# Substitutions in a nanobody against a bacterial four-helix bundle protein

The target was a bacterial four-helix bundle protein.

Target sequence: MTTEKFEFEDLLVWEKAVDFADLVLDKMERLDTTRKHYRIVEQMEAACTSIAMNIAEGKGRHFDKEYLQFLYYARGSMYETITLLKIINRRRWIQDHDYYLIRSQALDIGRMLNALIRAIRKRVPKK

Starting nanobody, numbered sequentially along the chain: EVQLVESGGGVVQPGGSLRLSCVASRINYRLKYMAWYRQTPGNQRDWLATITRRGVTWYADSVKGRFTVSRDNAKNTVYLQMNSLRPEDTALYYCRDLLEDYWGQGTLVTVSS

The two are predicted to dock like this:
Amino acid sequence: MTTEKFEFEDLLVWEKAVDFADLVLDKMERLDTTRKHYRIVEQMEAACTSIAMNIAEGKGRHFDKEYLQFLYYARGSMYETITLLKIINRRRWIQDHDYYLIRSQALDIGRMLNALIRAIRKRVPKK
Amino acid sequence: EVQLVESGGGVVQPGGSLRLSCVASRINYRLKYMAWYRQTPGNQRDWLATITRRGVTWYADSVKGRFTVSRDNAKNTVYLQMNSLRPEDTALYYCRDLLEDYWGQGTLVTVSS
């Protein structure tokens, strides 16, 4: 800890997940639809924000086994986000260049998340 | 209307470095979520790097470790530091505002011996 931060705030993957969610939320506000699609937007908002929240909650757990479980939840939330993004793109509610940009950022976070999962897995005792 | 202006392009030898800059044409327009792209003739623009308002960054695999995107909020400027340049980095380089979808006109980088 260097500057009165919570321990999870030192995780780069958490910082990226926060700013990723901020970008996705901004794009949801600007969807190109002829009407409001409250349920899809609400689902995306929940999914994309849950990535960072699960990383932070896992980091706050005492046991690595619990930490690992929340990292799996974070990965699940990322998969939900990408699925919703795909649906929105097929509806042509976002531009292709935004779809590919968001997807590229998500893939980077996913690689970091998988690397963290592997590192924590090595620390969890096997029976 | 806001126009983005790239600068810093030029001719450099392989292994060399260049620093590109991106500013807004209007002094009161704050650069927010910004990205760098490049384009070679006959191809689509390739995404290279993104920097958020808070300074969080992403990089394409082709430039990771060699290019660094940064910002100076006091000067309202975004930079692309390009190190270990290769001939395949020769391209027209653009900055893009990801929220308003503004593009610059580009700055040419040529890497040749």

All structures and binding outcomes described here were predicted, not measured.

## R96Y and L98F

The first mutant altered the binder's CDR3 loop, where Arg96 hydrogen-bonded to target His97 and paired with Asp98, while Leu98 touched target Lys27 and Leu101. It ranked higher than the starting design and became the running best. Tyr96 hydrogen-bonded to His97 and Asp98, Phe98 additionally reached target Leu23, Asp98 and Ile102, and binder Tyr37 joined the interface. The rings probably filled this partly hydrophobic surface more completely.

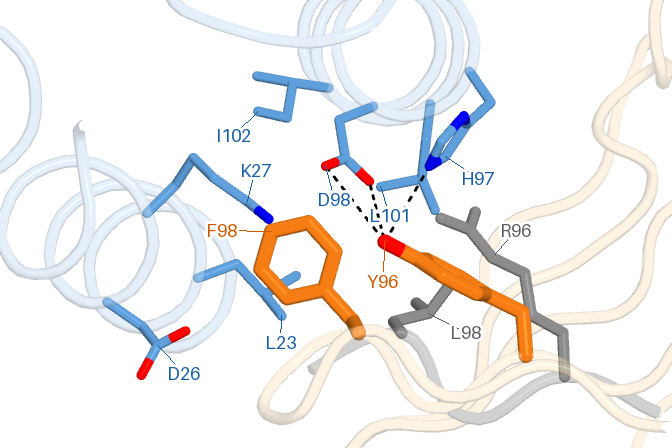
R96Y and L98F, with old side chains gray, new ones orange and target residues, including Leu23, His97 and Asp98, blue. These views use one predicted model apiece and draw its polar contacts as dashes; the text follows the consensus of the predictions, so the two can differ.

## V56I and F98M

Binder Val56, in CDR2, lay against target Glu15, Lys16 and Asp19, and Phe98 occupied the patch around target Leu23. Replacing both weakened predicted binding. Ile56 found no new partner, and Met98 lost target Asp98 and Ile102, suggesting that a flexible chain covered the patch less well than a ring.

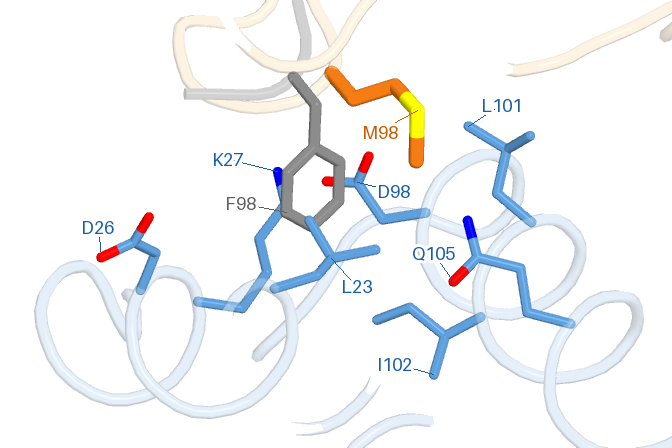
F98M near target Leu23, Lys27, Leu101 and Ile102.

## V56M

Binder Val56, beside target Glu15, Lys16 and Asp19, was next changed alone. This mutant came out ahead in the prediction and was carried forward. Met56 kept those contacts and added target Leu12, so its longer, unbranched chain apparently reached hydrophobic surface that valine and isoleucine could not.

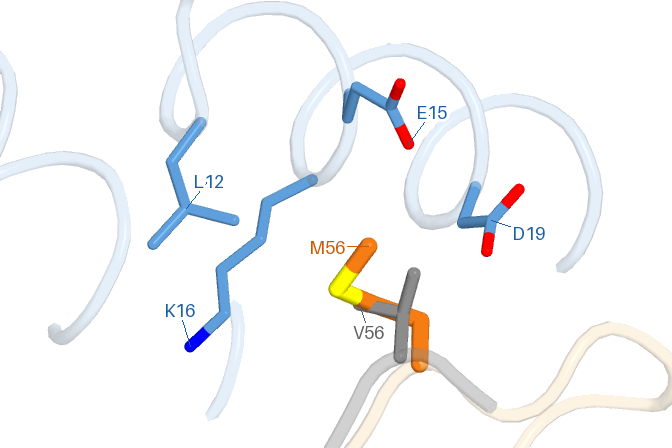
V56M with target Leu12, Glu15, Lys16 and Asp19.

## Y96D and L99N

In CDR3, Tyr96 bonded to target His97 and Asp98, while Leu99 contacted target Asp26 and Arg30. The double mutant ranked far lower than the running best. It could not be placed reliably on the target, leaving its contacts unknown, although repulsion between binder Asp96 and target Asp98 was a plausible cause.

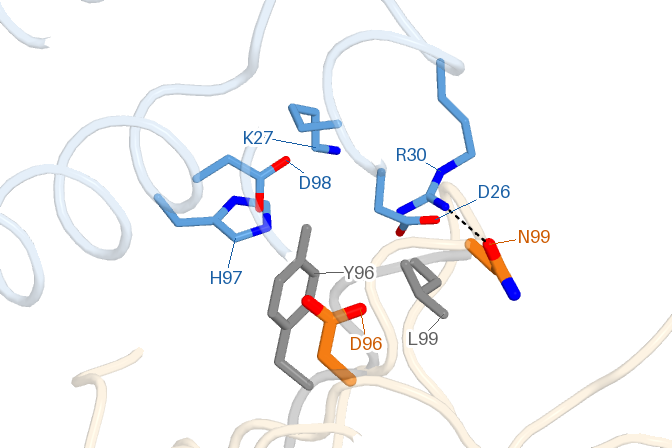
Y96D and L99N with target Asp26, Arg30, His97 and Asp98.

## W58F

Trp58 of CDR2 rested against target Lys16, Asp19, Phe20, Gln105 and Asp108, donating a hydrogen bond to the last. With phenylalanine there, predicted binding was much weaker. Phe58 gained target Ile109 but lost Asp19, Phe20 and the hydrogen bond. The site seemed to need the breadth of the indole, its NH group, or both.

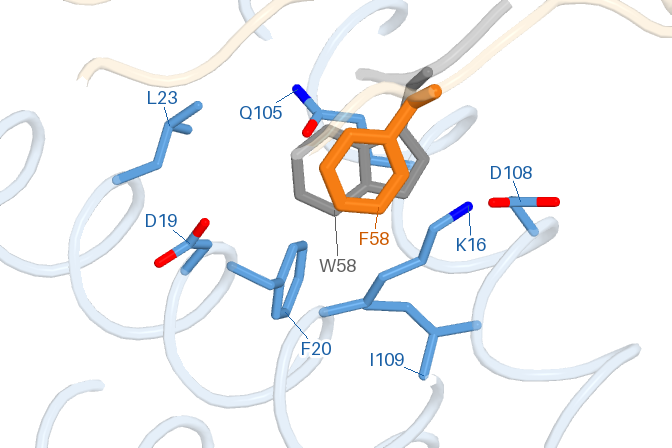
W58F among target Lys16, Phe20, Gln105 and Asp108.

## Y33H and T50S

Tyr33 of CDR1 hydrogen-bonded to target Asp22 and touched Leu23, and Thr50 of CDR2 bonded to target Gln105. The mutant was superior by the score and became the running best. His33 kept Leu23 and bonded to target Asp26 instead, Ser50 only grazed the target, and binder Trp58 gained target Ile109 and a bond to the Gln105 backbone. Smaller side chains may have let the surfaces settle together, though neither substitution could be credited alone.

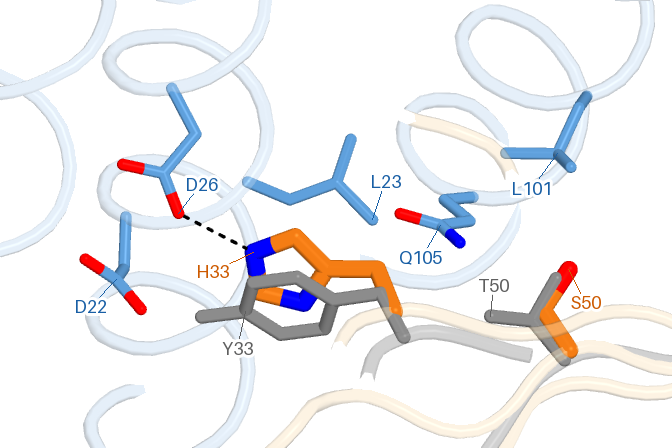
Y33H and T50S with target Asp22, Leu23, Asp26 and Gln105.

## Y96R

Binder Tyr96, the partner of target His97 and Asp98, was returned to arginine. The reversion came out far behind. Arg96 regained its salt bridge to Asp98 but lay near the positive target Lys27, which lost its own bridge to binder Asp101. Neutral tyrosine probably suited this mixture of charges better.

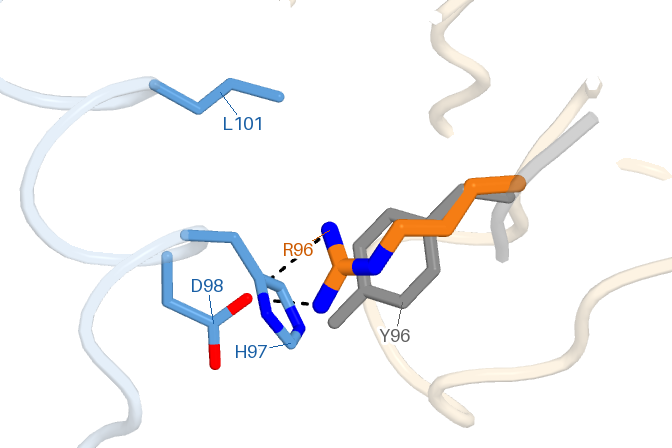
Y96R beside target His97, Asp98 and Leu101.

## S50D and T52W

Within CDR2, Ser50 lightly brushed target Leu101 and Gln105, and Thr52 hydrogen-bonded to target Asp19. Substituting both was predicted to weaken binding greatly. No dependable arrangement of the complex emerged, so a buried charge at position 50 and crowding at 52 remained conjectures.

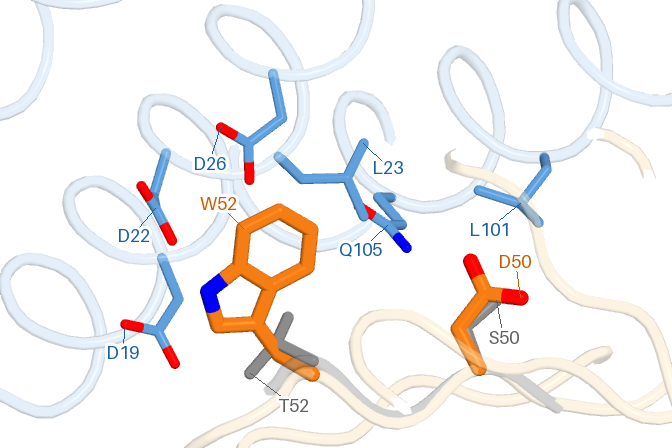
S50D and T52W laid onto the earlier design's pose, near target Asp19, Leu101 and Gln105.

## R53H and E100T

Arg53 of CDR2 formed salt bridges with target Asp22 and Asp26, as Glu100 of CDR3 did with target Arg30. The mutant ranked lower. His53 made no lasting contact, Thr100 scarcely reached Arg30, and binder His33 lost Asp26. The loss of complementary charges was the likely cost.

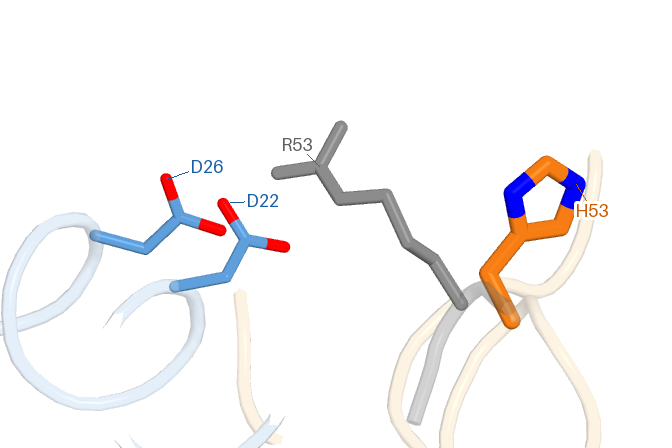
R53H with target Asp22 and Asp26.

## T52Y and R54H

Binder Thr52 hydrogen-bonded to target Asp19, which its CDR2 neighbor Arg54 only skimmed. This pair of substitutions proved far inferior by the score. Tyr52 bonded to target Asp22 instead, His54 had no steady partner, and backbone-mediated bonds from binder Thr57 and Trp58 disappeared. A bulky ring at 52 may have displaced the loop.

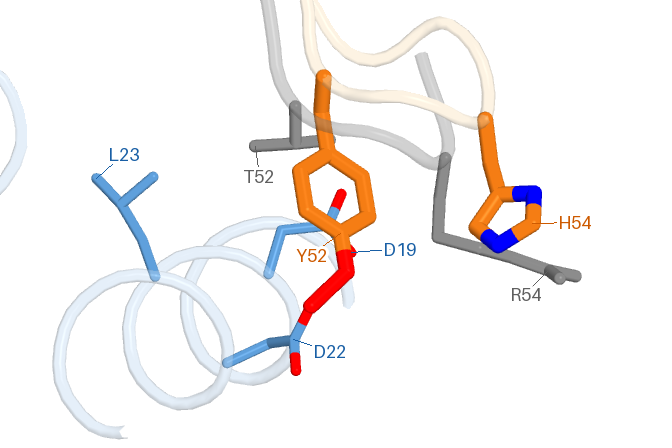
T52Y and R54H near target Asp19, Asp22 and Leu23.

## R54K and Y96K

Lysines replaced binder Arg54, at the edge of target Asp19, and binder Tyr96, bonded to target His97 and Asp98. Predicted binding was far weaker. The modelled complex was too uncertain to interpret, but the result with Y96R pointed to position 96 as the likelier cause.

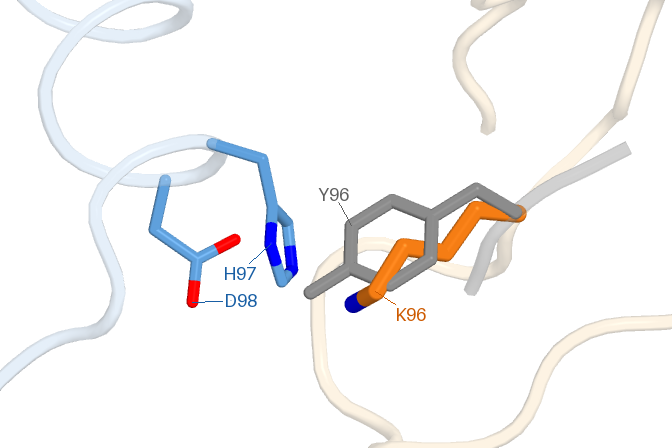
Y96K beside target His97 and Asp98.

## R53V and L99I

Binder Arg53 paired with target Asp22 and Asp26, and binder Leu99 lay along target Asp26 and Arg30. The mutant came out behind in the prediction. Val53 left the interface, while Ile99 kept its packing but lost a backbone hydrogen bond to Arg30. A new salt bridge from binder Arg54 to target Asp19 apparently did not compensate.

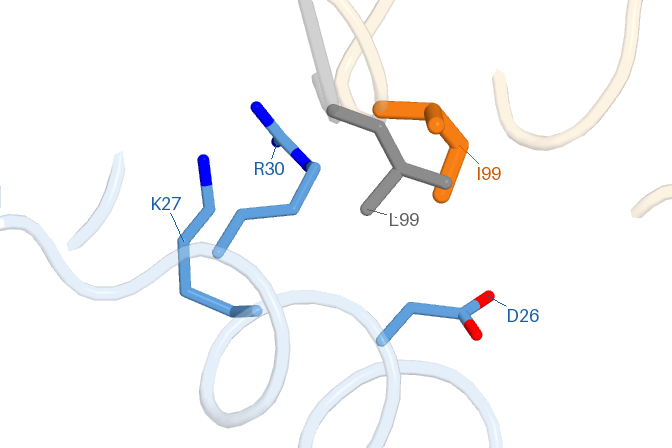
L99I with target Asp26, Lys27 and Arg30.

## H33F and F98L

Binder His33 hydrogen-bonded to target Asp26, and binder Phe98 spanned the patch from target Leu23 to Ile102. Exchanging both gave a lower-ranking design. Phe33 touched target Asp22 and Leu23 without a hydrogen bond, and Leu98 fell short of target Asp98 and Ile102. Either loss could have been responsible.

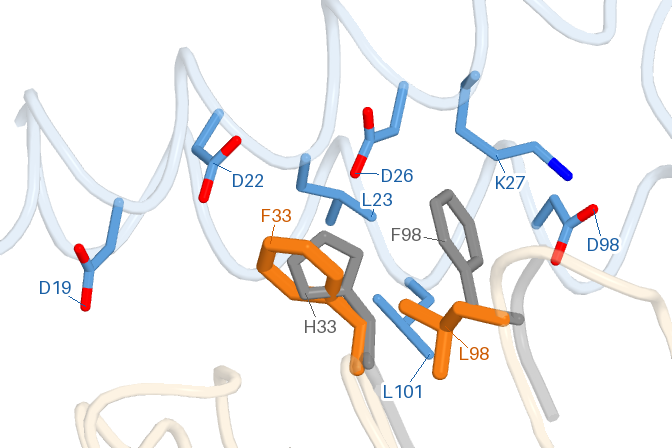
H33F and F98L among target Asp22, Leu23, Asp26 and Leu101.

## F98Y

This substitution added a hydroxyl to binder Phe98, which sat among target Leu23, Lys27, Asp98, Leu101 and Ile102. It was predicted to weaken binding. Tyr98 gained a hydrogen bond to the Leu23 backbone but lost Asp98. Burying a polar group perhaps cost more than the bond returned.

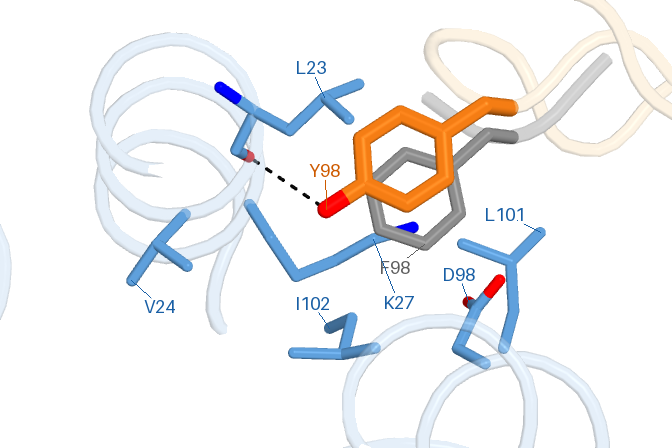
F98Y with target Leu23, Val24, Lys27 and Ile102.

## D101L

Asp101 of CDR3 formed a salt bridge with target Lys27, despite lying near the similarly charged target Asp98. The leucine mutant ranked far lower. Its new side chain made only glancing contact with target Lys27, Gln95 and Asp98, suggesting that the bridge had outweighed any repulsion.

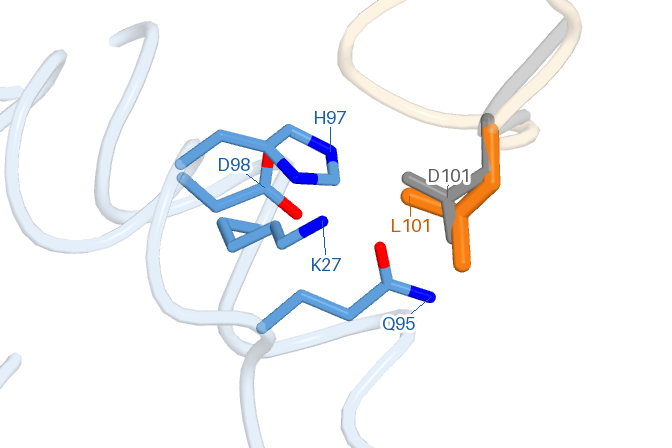
D101L near target Lys27, Gln95 and Asp98.

## F98W and D101G

Binder Phe98, in the patch around target Leu23, was changed together with binder Asp101, the partner of target Lys27. The mutant was inferior by the score. Trp98 kept the ring's contacts and bonded to the Leu23 backbone, whereas Gly101 had no stable contact. The missing salt bridge probably contributed, as with D101L.

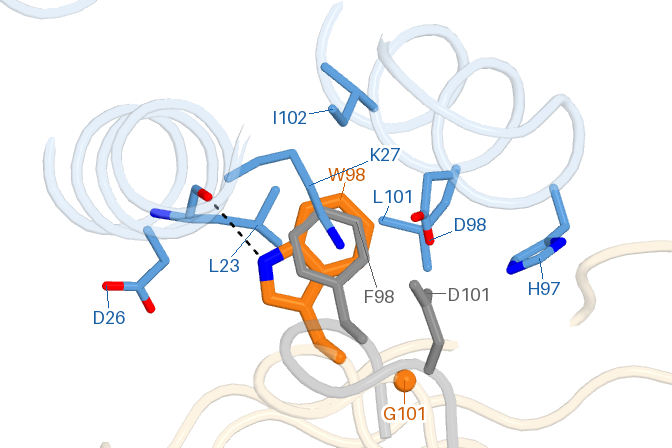
F98W and D101G with target Leu23, Lys27, Asp98 and Ile102.

## A35V and F98T

Ala35 of CDR1 just reached target Leu101, part of the patch covered by binder Phe98. With both replaced, predicted binding was much weaker. Val35 made fuller contact with Leu101, but Thr98 lost target Leu23, Asp98 and Ile102, and binder Asp101 parted from target Lys27. Threonine was probably too small and polar for the site.

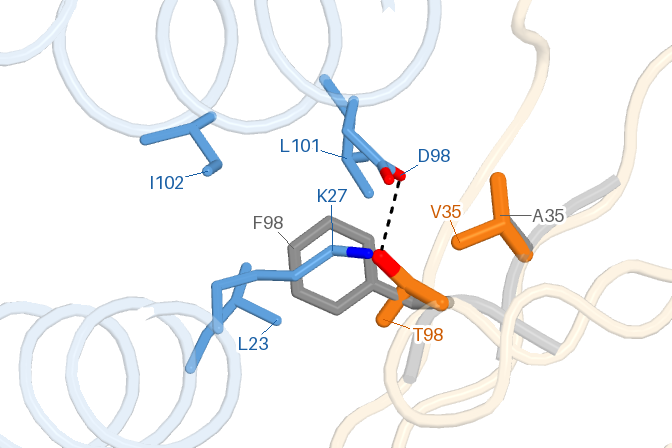
A35V and F98T among target Leu23, Lys27, Leu101 and Ile102.

## The final design and what the predictions favored

The best design overall carried Y33H, T50S, V56M, R96Y and L98F. It ranked far higher than the starting nanobody, and its interface was confidently predicted.

Final sequence: EVQLVESGGGVVQPGGSLRLSCVASRINYRLKHMAWYRQTPGNQRDWLASITRRGMTWYADSVKGRFTVSRDNAKNTVYLQMNSLRPEDTALYYCYDFLEDYWGQGTLVTVSS

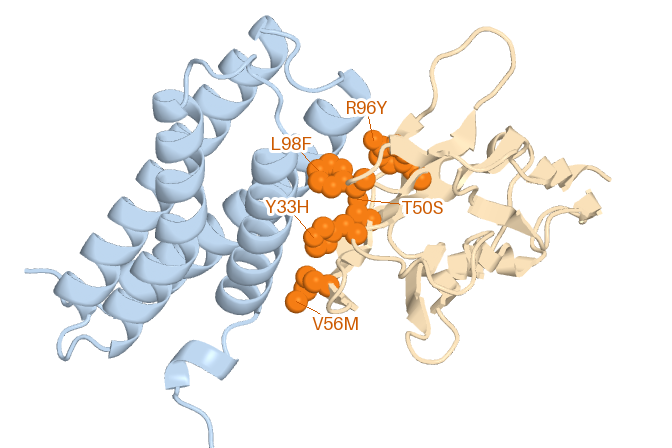
The whole final complex, with the target pale blue, the binder pale orange and side chains that differ from the start as orange spheres.

The predictions favored a binder anchored by aromatic residues: Trp58 against target Phe20 and Asp108, an uncharged Tyr96 bonding to target His97 and Asp98, and Phe98 among target Leu23, Leu101 and Ile102. They also favored a long hydrophobic Met56 reaching target Leu12 and an acidic Asp101 opposite target Lys27.

Paired substitutions gave less direct support for binder His33 with Ser50, a compact hydrogen-bonding Thr52 at target Asp19, Arg53 facing target Asp22 and Asp26, and Leu99 and Glu100 beside target Arg30.

In the binder, the predictions argued against a charge at 96, a smaller ring at 58, removal of salt bridges and, less certainly, bulk at 52. At position 98, even a tyrosine offering an extra hydrogen bond ranked below the plain nonpolar ring.